# Antibody mutations against a Dyadobacter DUF7674 protein

The target was a DUF7674 domain-containing protein from Dyadobacter.

Target sequence: MITQFQIIGLLKHELPKMNGKAYFSEIPRAFSSIHASIYCLSDFTRKNLESKHFKTARKCFALAEKIYLDGDIMVQLLIERVFIDSLILEKTIKGKNHLETLIPPVLQKIYLTHQEQISPSHT

Starting antibody Fv, numbered sequentially along each chain: VH: EVKLVESGGGLVQPGGSLRLSCATSGFTDDVQFIAWVRQPPGKALEWLAFIFYSDKDETTDYSASVKGRFTISRDNSQSILYLQMNTLRAEDSATYYCARDYYRTLYLDYWGQGTLVTVSA VL: QVLMTQTPLSLPVSLGDQASISCRSSQSLGKGIGLLRLEWYLQKPGQSPKLLIYKALFRASGVPDRFSGSGSGTDFTLKISRVEAEDLGVYYCFQSLAFLGTFGGGTKLEIK

Predicted starting complex, target first:
């Protein structure tokens, strides 16, 4: 099981640009440190997808999978409900599905399950 | 069919204790999210606490208004959650609900009918 | 703590009217549809609350399409296009951004 400090340290070491002032200015004060870290990772990943920085986005996905596989129940739910759910309404380019090729297999199962629950066509 | 039934409410004096039960049934998920919410008579709903649990893991947290006084516990064999309420105050008088999400969505789609707690001298 | 402010506290209507209920949070509840942690509940007299809208925008199962939600960030709205008698009761907005949720103060929808 991975600790809160191990996750924060991992993200700071592997994604130093994520910890810039612009990314932290939108974090709700109610978040715990791990919740804030996963929210930052989610926002950073989405912004790199929008900017077509796919190498960085792939690294973000690999880190999210590691955090999920090594995390406790709260960490896993944060990956599911903060990280994965933020991607569900992300528009992929027609005819090329870069998002599906970037999502690791464990996270892809969660993505597809939640997409059925959250998408506008589900309601 | 998912079902929640609260019980154990009653009259108690300030400073006293009471244990509420939430009997759960119809759950097939490997991880369960259940919350306690209260409503003083004629007043707004107040979120109190939650538990996430499975066979291997458990995580709880509490609102500031009850942290340190209220504790969630569970009986694994009977699918019962408990809310132990200590150091009760007049402000704790309310109908108490347990509620849960639909399959890890984290929004409360299933609610019990509530149990009334009255804290009065 | 995330504070939730609902307005109005009481909303008298005639049947068939449009109704609009506002909810404001003290912190952003997020951007983008998948991160909005804002729900709407209806509590009819003598009943437990029932979910109407989740993720600010989506109707729960069985909720008529005269109900719609909108908003993002800190400002959210619930609309009822034509109020029916079964719609009367107290409406609550709710956020669970940090898993410890907050209800708004409620809006009582009632007949003039």
């Amino acid at each position: 099981m991975i600790t809160q400090f191990q996750i924060i340290g991992l993200l700071k070491h592997e994604l130093p640009k994520m910890n810039g002032k612009a990314y932290f200015s939108e974090i709700p004060r109610a978040f715990s440190s791990i919740h804030a870290s996963i929210y930052c990772l989610s926002d950073f990943t989405r912004k790199n997808l929008e900017s077509k920085h796919f190498k960085t986005a792939r690294k973000c996905f690999a880190l999210a999978e590691k955090i999920y596989l090594d995390g406790d129940i709260m960490v896993q739910l944060l990956i599911e409900r903060v990280f994965i759910d933020s991607l569900i309404l992300e528009k992929t380019i027609k005819g090329k599905n870069h998002l599906e090729t970037l999502i690791p297999p464990v996270l892809q199962k969660i993505y597809l399950t939640h997409q059925e629950q959250i998408s506008p066509s589900h309601t | 069919e998912v079902k929640l039934v609260e019980s154990g409410g009653g009259l108690v004096q300030p400073g006293g204790s009471l244990r509420l039960s939430c009997a759960t049934s119809g759950f097939t998920d490997d991880v369960q999210f259940i919350a306690w919410v209260r409503q003083p008579p004629g007043k707004a709903l107040e979120w109190l606490a939650f538990i996430f649990y499975s066979d291997k893991d458990e995580t709880t947290d509490y609102s500031a208004s009850v942290k340190g006084r209220f504790t969630i516990s569970r009986d694994n064999s009977q699918s019962i959650l408990y809310l132990q309420m200590n150091t009760l105050r007049a402000e704790d008088s309310a109908t108490y609900y347990c509620a849960r999400d639909y399959y890890r969505t984290l929004y409360l789609d299933y609610w019990g009918q509530g149990t009334l707690v009255t804290v009065s001298a | 703590q995330v504070l939730m402010t609902q307005t109005p506290l009481s909303l008298p209507v005639s049947l068939g009217d449009q109704a609009s209920i506002s909810c404001r949070s003290s912190q952003s509840l997020g951007k983008g549809i998948g991160l909005l942690r804002l729900e709407w509940y209806l509590q009819k007299p003598g009943q437990s609350p029932k979910l109407l809208i989740y993720k600010a925008l989506f109707r729960a199962s069985g909720v008529p399409d005269r109900f719609s939600g909108s908003g993002s960030g800190t400002d959210f709205t619930l609309k009822i296009s034509r109020v029916e008698a079964e719609d009367l009761g107290v409406y609550y907005c709710f956020q669970s951004l940090a898993f410890l949720g907050t209800f708004g103060g409620g809006t009582k929808l009632e007949i003039k």

All structures and binding effects described here were inferred by computation, not observed in experiments.

## Light K55S and F99E

Grafting light K55S and F99E onto the template (the best design so far, here the starting Fv) was predicted to loosen its grip on the target. Light K55, in CDR-L2, had formed a salt bridge with target D85, while light F99, in CDR-L3, had rested against target H35, M74 and L78. The variant could not be placed reliably. Serine cannot supply a positive charge, and glutamate is costly to bury among hydrophobic residues, so either mutation could have been responsible.

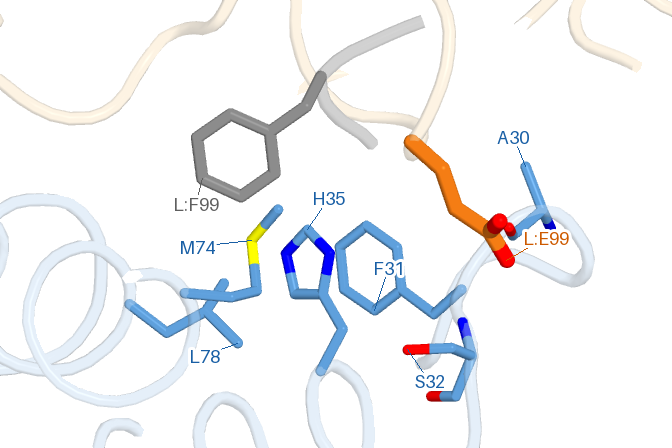
Light F99E near target H35, M74 and L78, with the variant laid onto the template's pose, the old side chain in gray, the new one in orange and target residues in blue. Here and below, any dashes link polar atoms that lie close in one sampled model; the text goes by what most predictions agree on, which may be fewer bonds.

## Heavy S54N and light A98N

The short version for heavy S54N with light A98N: likely better binding in the model. In CDR-L3, light A98 had simply leaned on target A30, whereas asparagine hydrogen-bonded to the A30 backbone and to target H35. Heavy position 54, in CDR-H2, only grazed target I73 before and after.

Elsewhere, light I33 gained a backbone hydrogen bond to target E90 and light K55 met target L89, while light-chain contacts with target S86, Q117 and P120 were lost. An amide meeting polar partners at light 98 offered a plausible explanation, although neither mutation was tested alone. This variant became the template.

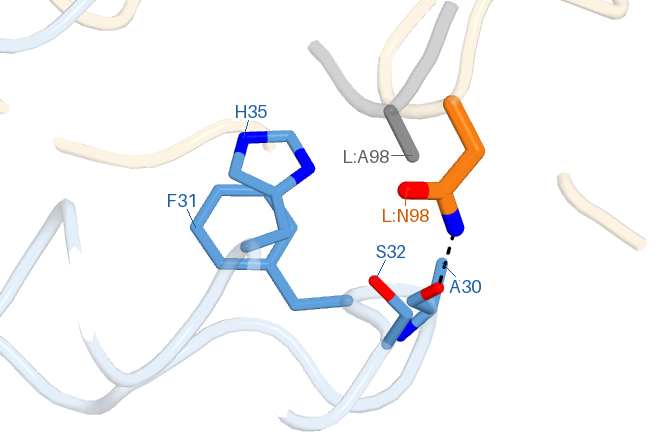
Light A98N beside target A30, F31, S32 and H35.

## Heavy R104K

Introduced into this binder, heavy R104K was a predicted setback for binding. At this CDR-H3 position, lysine kept both the salt bridge to target E80 and the backbone hydrogen bond to target R81. The differences lay elsewhere: some contacts appeared, but hydrogen bonds from heavy Y103, light I33 and light N98 to target Q117, E90 and H35, respectively, disappeared. Charge alone was apparently insufficient, and arginine's broader, flat end may have seated the loop better.

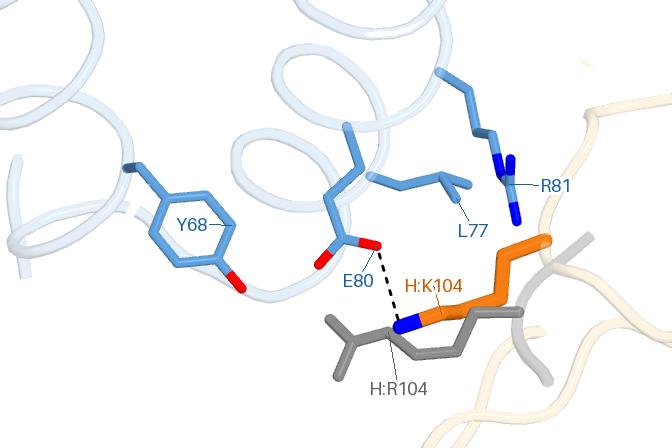
Heavy R104K with target Y68, L77, E80 and R81.

## Light F99I

Light F99I appeared, by prediction, to impair binding severely. The phenylalanine had lain against target M74 and L78, and with isoleucine no dependable pose emerged. Isoleucine is also hydrophobic, but it is smaller and branches near the backbone. The result suggested that this helical surface needed the reach and shape of the ring.

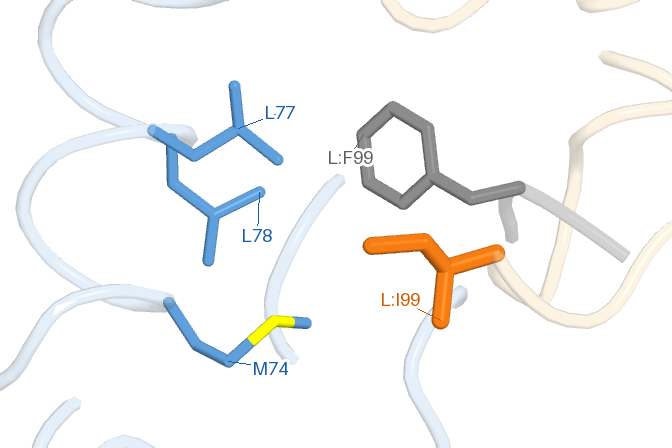
Light F99I facing target M74, L77 and L78.

## Light F58G and F99W

Adding light F58G and F99W to the template was predicted to weaken its hold greatly. Light F58, in CDR-L2, had covered target L89, and light F99 had covered M74 and L78. The variant's position on the target was uncertain. Glycine removed a hydrophobic side chain altogether, while tryptophan may have been too large for the space that phenylalanine filled. Their effects could not be separated.

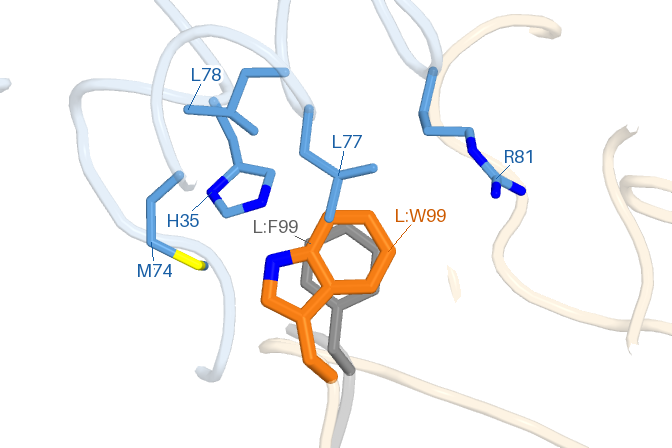
Light F99W among target H35, M74, L77, L78 and R81.

## Heavy R104N

For heavy R104N, the computed verdict was likely worse binding. Arginine had paired with target E80 and hydrogen-bonded through the backbone to R81, but the asparagine variant gave no trustworthy complex. Short and neutral, asparagine cannot make that salt bridge. Together with the lysine result, this suggested that both charge and shape mattered here.

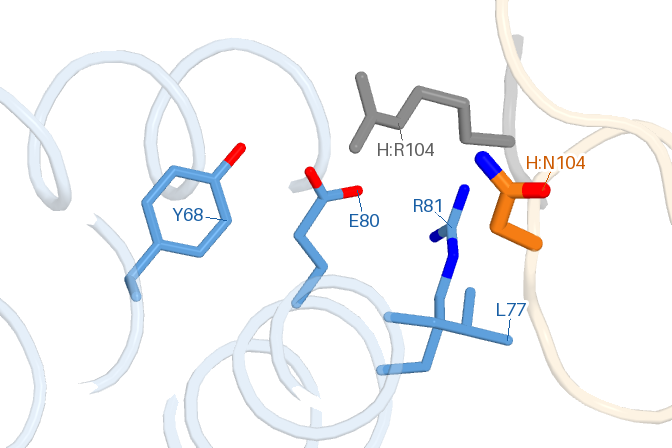
Heavy R104N near target Y68, L77, E80 and R81.

## Light I33K, Y54N, K55L and N98W

Together, light I33K, Y54N, K55L and N98W were a major setback for predicted binding. Light I33, in CDR-L1, and K55 had both touched target L89, with I33 also making its backbone bond to E90. Light Y54, in the framework, had only skimmed target Q117 and I118.

No reliable pose remained. Tryptophan at light 98 could hardly reproduce asparagine's bonds to target A30 and H35, and lysine at light 33 brought charge to a hydrophobic contact, but no single cause was established.

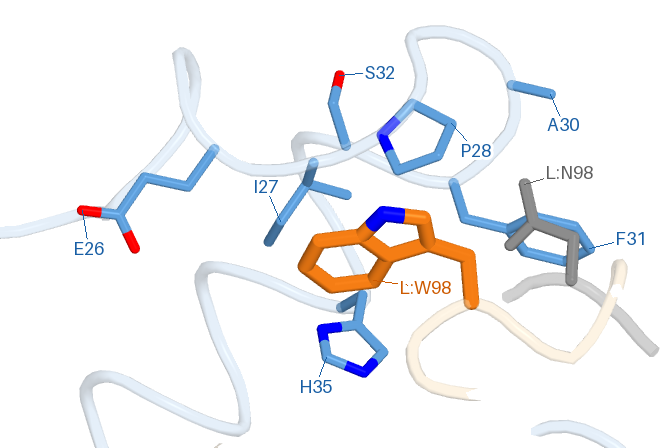
Light N98W alongside target P28, A30, F31, S32 and H35.

## Heavy D57W and R104Q, light A60R and S61G

Heavy D57W and R104Q with light A60R and S61G appeared to impair modelled binding sharply. Heavy D57, in CDR-H2, had sat against target I73, while light A60 and S61, in CDR-L2, had made no consistent target contact. The variant could not be positioned with confidence. Glutamine lacked the charge to pair with target E80, and tryptophan may have crowded I73, though the grouping left the cause open.

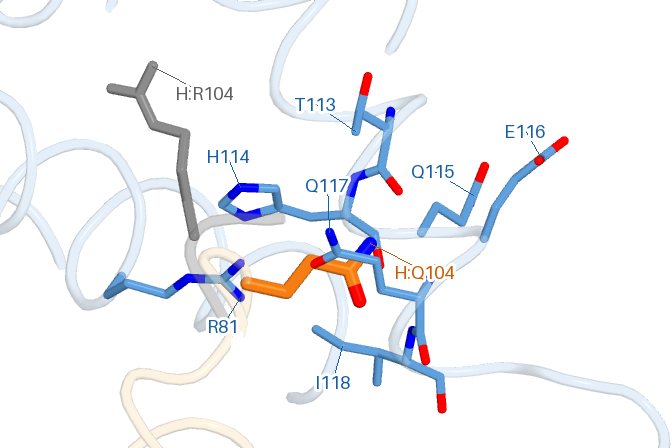
Heavy R104Q with target R81, H114, Q117 and I118, the variant laid onto the template's pose.

## Heavy R104E, T105S and L106F, light S28H

Grafting heavy R104E, T105S and L106F and light S28H onto the template was predicted to loosen its grip considerably. In CDR-H3, heavy L106 had nestled against target L77 and R81, and T105 had brushed R81 and Q117. Light S28, in CDR-L1, had just reached target P28. The new pose was unreliable. Glutamate at heavy 104 would be expected to repel target E80, and a ring at heavy 106 might not fit, but neither was isolated.

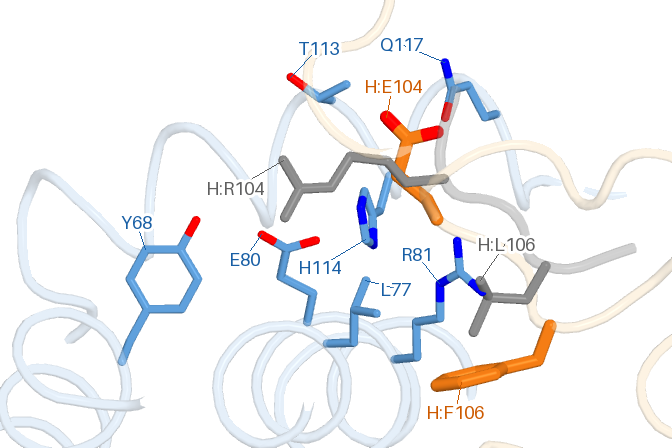
Heavy R104E and L106F near target Y68, L77, E80 and R81.

## Heavy R104G and L106Y, light L35I and N98G

The short version for heavy R104G and L106Y with light L35I and N98G: likely much worse binding, by prediction. Light L35, in CDR-L1, had lain against target Y39 and V82. The glycines removed the side chains that engaged target E80 and H35, while the other mutations reshaped leucines in hydrophobic contacts. With no credible pose, these possible costs could not be told apart.

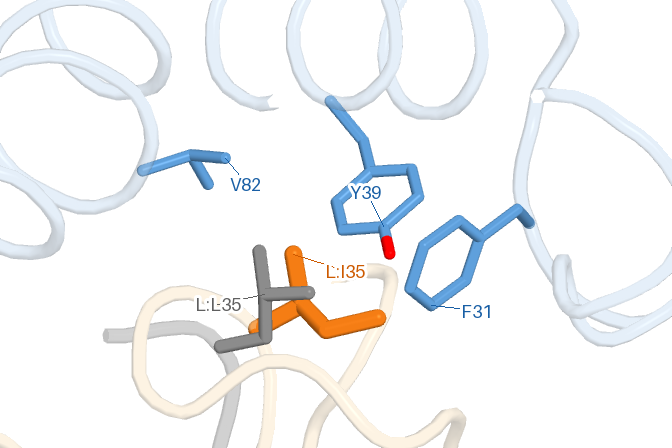
Light L35I beside target F31, Y39 and V82.

## Heavy R104N and light I33V

Introduced together, heavy R104N and light I33V were a large predicted setback. The template had used these positions for the salt bridge to target E80 and the contacts with L89 and E90, and the variant found no convincing placement. It fared worse than R104N alone, which hinted that shortening light I33 beside target L89 carried an additional cost.

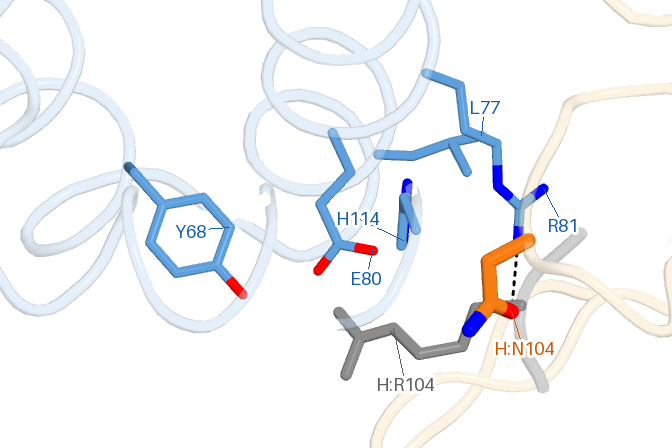
Heavy R104N with target L77, E80, R81 and H114.

## Heavy F52V and D57E, light K31L and R37F

Heavy F52V and D57E with light K31L and R37F appeared to improve predicted binding substantially. In CDR-L1, neither K31 nor R37 had engaged the target consistently. Light L31 now settled against target H35, Y39 and V82, and F37 lightly touched R81 and V82. In CDR-H2, valine kept phenylalanine's contacts with target I73 and L77. The longer heavy E57 retained I73, hydrogen-bonded to its backbone and reached target D72.

The pose shifted, restoring light Y54's hydrogen bond to the target Q117 backbone and giving up, among other contacts, light I33's with target L89. Exchanging idle positive charges for hydrophobic side chains plausibly suited the Y39 and V82 surface, but the credit belonged to the set. This variant became the template.

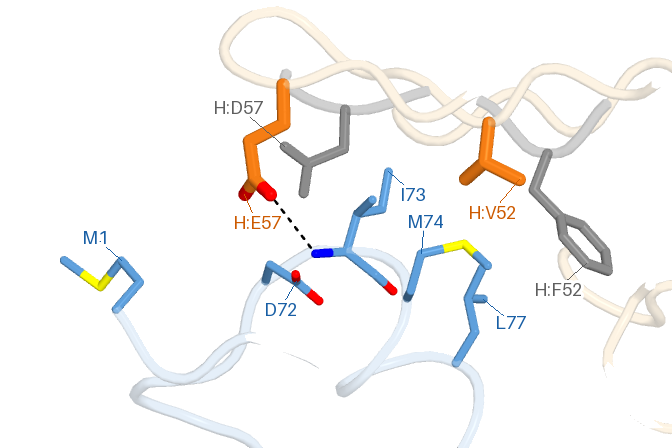
Heavy D57E and F52V around target M1, D72, I73, M74 and L77.

## Light G30S

Adding light G30S to the template was predicted to improve its grip. This CDR-L1 glycine had made no lasting contact, and serine only grazed target P28 and F31. Nearby, light Q27 and S28 gained contacts with target A30 and P28, while light L31 lost V82. Heavy-chain contacts also changed a little. The serine's own contacts hardly explained the gain, but it may have steadied the loop, being less flexible than glycine. The mutation was carried forward.

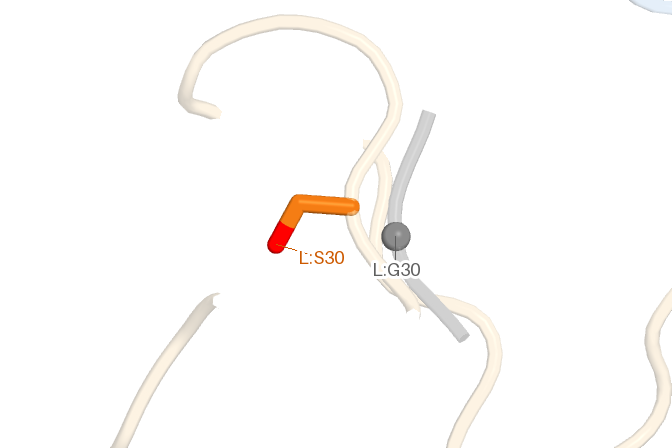
Light G30S, with no target residue close enough to be drawn.

## Light L35R

For light L35R, the model's answer was likely far worse binding. Leucine had rested on target V82, whereas arginine lay against Y39 in a different overall pose. A long, charged side chain was probably a poor match for this hydrophobic spot.

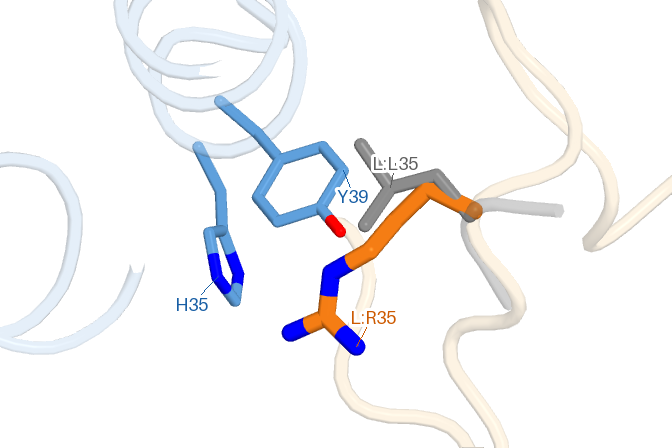
Light L35R near target H35 and Y39, with the template laid onto the variant's pose.

## Heavy E57A and light S30D

Introduced into the template, heavy E57A and light S30D were a severe setback for predicted binding. Heavy E57 had touched target M1, D72 and I73 and hydrogen-bonded to the I73 backbone, while alanine merely brushed I73. Light D30 retained only a faint contact with target F31. Despite some new contacts elsewhere, light I33 and G34 lost their backbone bonds to target E90.

Alanine did remove a negative charge close to target D72, but any relief was evidently outweighed. The lost glutamate contacts, the new charge in CDR-L1, or both could have been responsible.

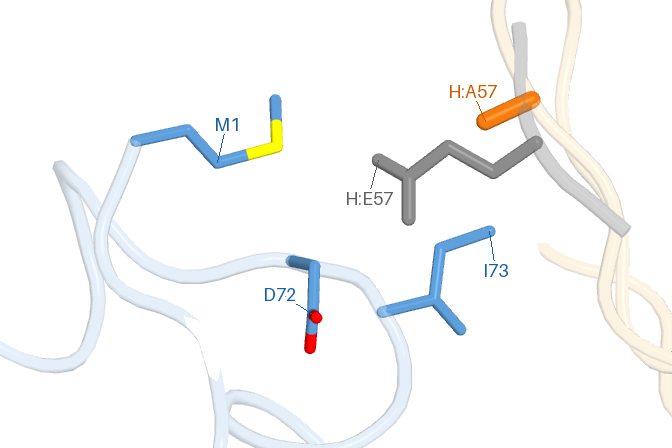
Heavy E57A beside target M1, D72 and I73.

## The best design and what the target wants

The best design carried heavy F52V, S54N and D57E and light G30S, K31L, R37F and A98N. It had a confidently modelled interface and was predicted to bind far better than the starting Fv.

Final sequence: VH: EVKLVESGGGLVQPGGSLRLSCATSGFTDDVQFIAWVRQPPGKALEWLAFIVYNDKEETTDYSASVKGRFTISRDNSQSILYLQMNTLRAEDSATYYCARDYYRTLYLDYWGQGTLVTVSA VL: QVLMTQTPLSLPVSLGDQASISCRSSQSLSLGIGLLFLEWYLQKPGQSPKLLIYKALFRASGVPDRFSGSGSGTDFTLKISRVEAEDLGVYYCFQSLNFLGTFGGGTKLEIK

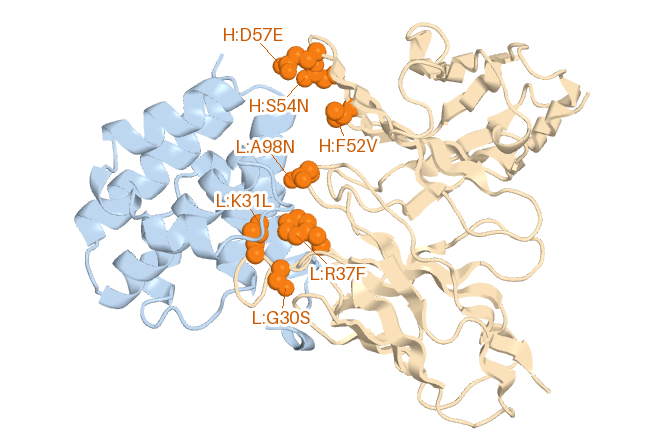
The whole final complex, with the target in pale blue, the binder in pale orange and side chains that differ from the start as orange spheres.

The predictions favored hydrophobic cover for the target's helices: phenylalanine at light 99 for M74, L77 and L78, and leucine at light 35 for V82. The best design also used light L31 and F37 around target F31, Y39 and R81, heavy L106 against L77 and R81, and light F58 against L89 and I118, although these were never tested singly.

Among polar residues, the predictions favored arginine at heavy 104 opposite target E80 and serine over glycine at light 30. With less direct evidence, they supported asparagine at light 98 for target A30, S32 and H35, glutamate at heavy 57 for the I73 backbone, and lysine at light 55 for D85.

The changes to avoid, on these predictions, were replacing heavy R104 or light F99, even with similar residues, and putting a charged arginine at light 35.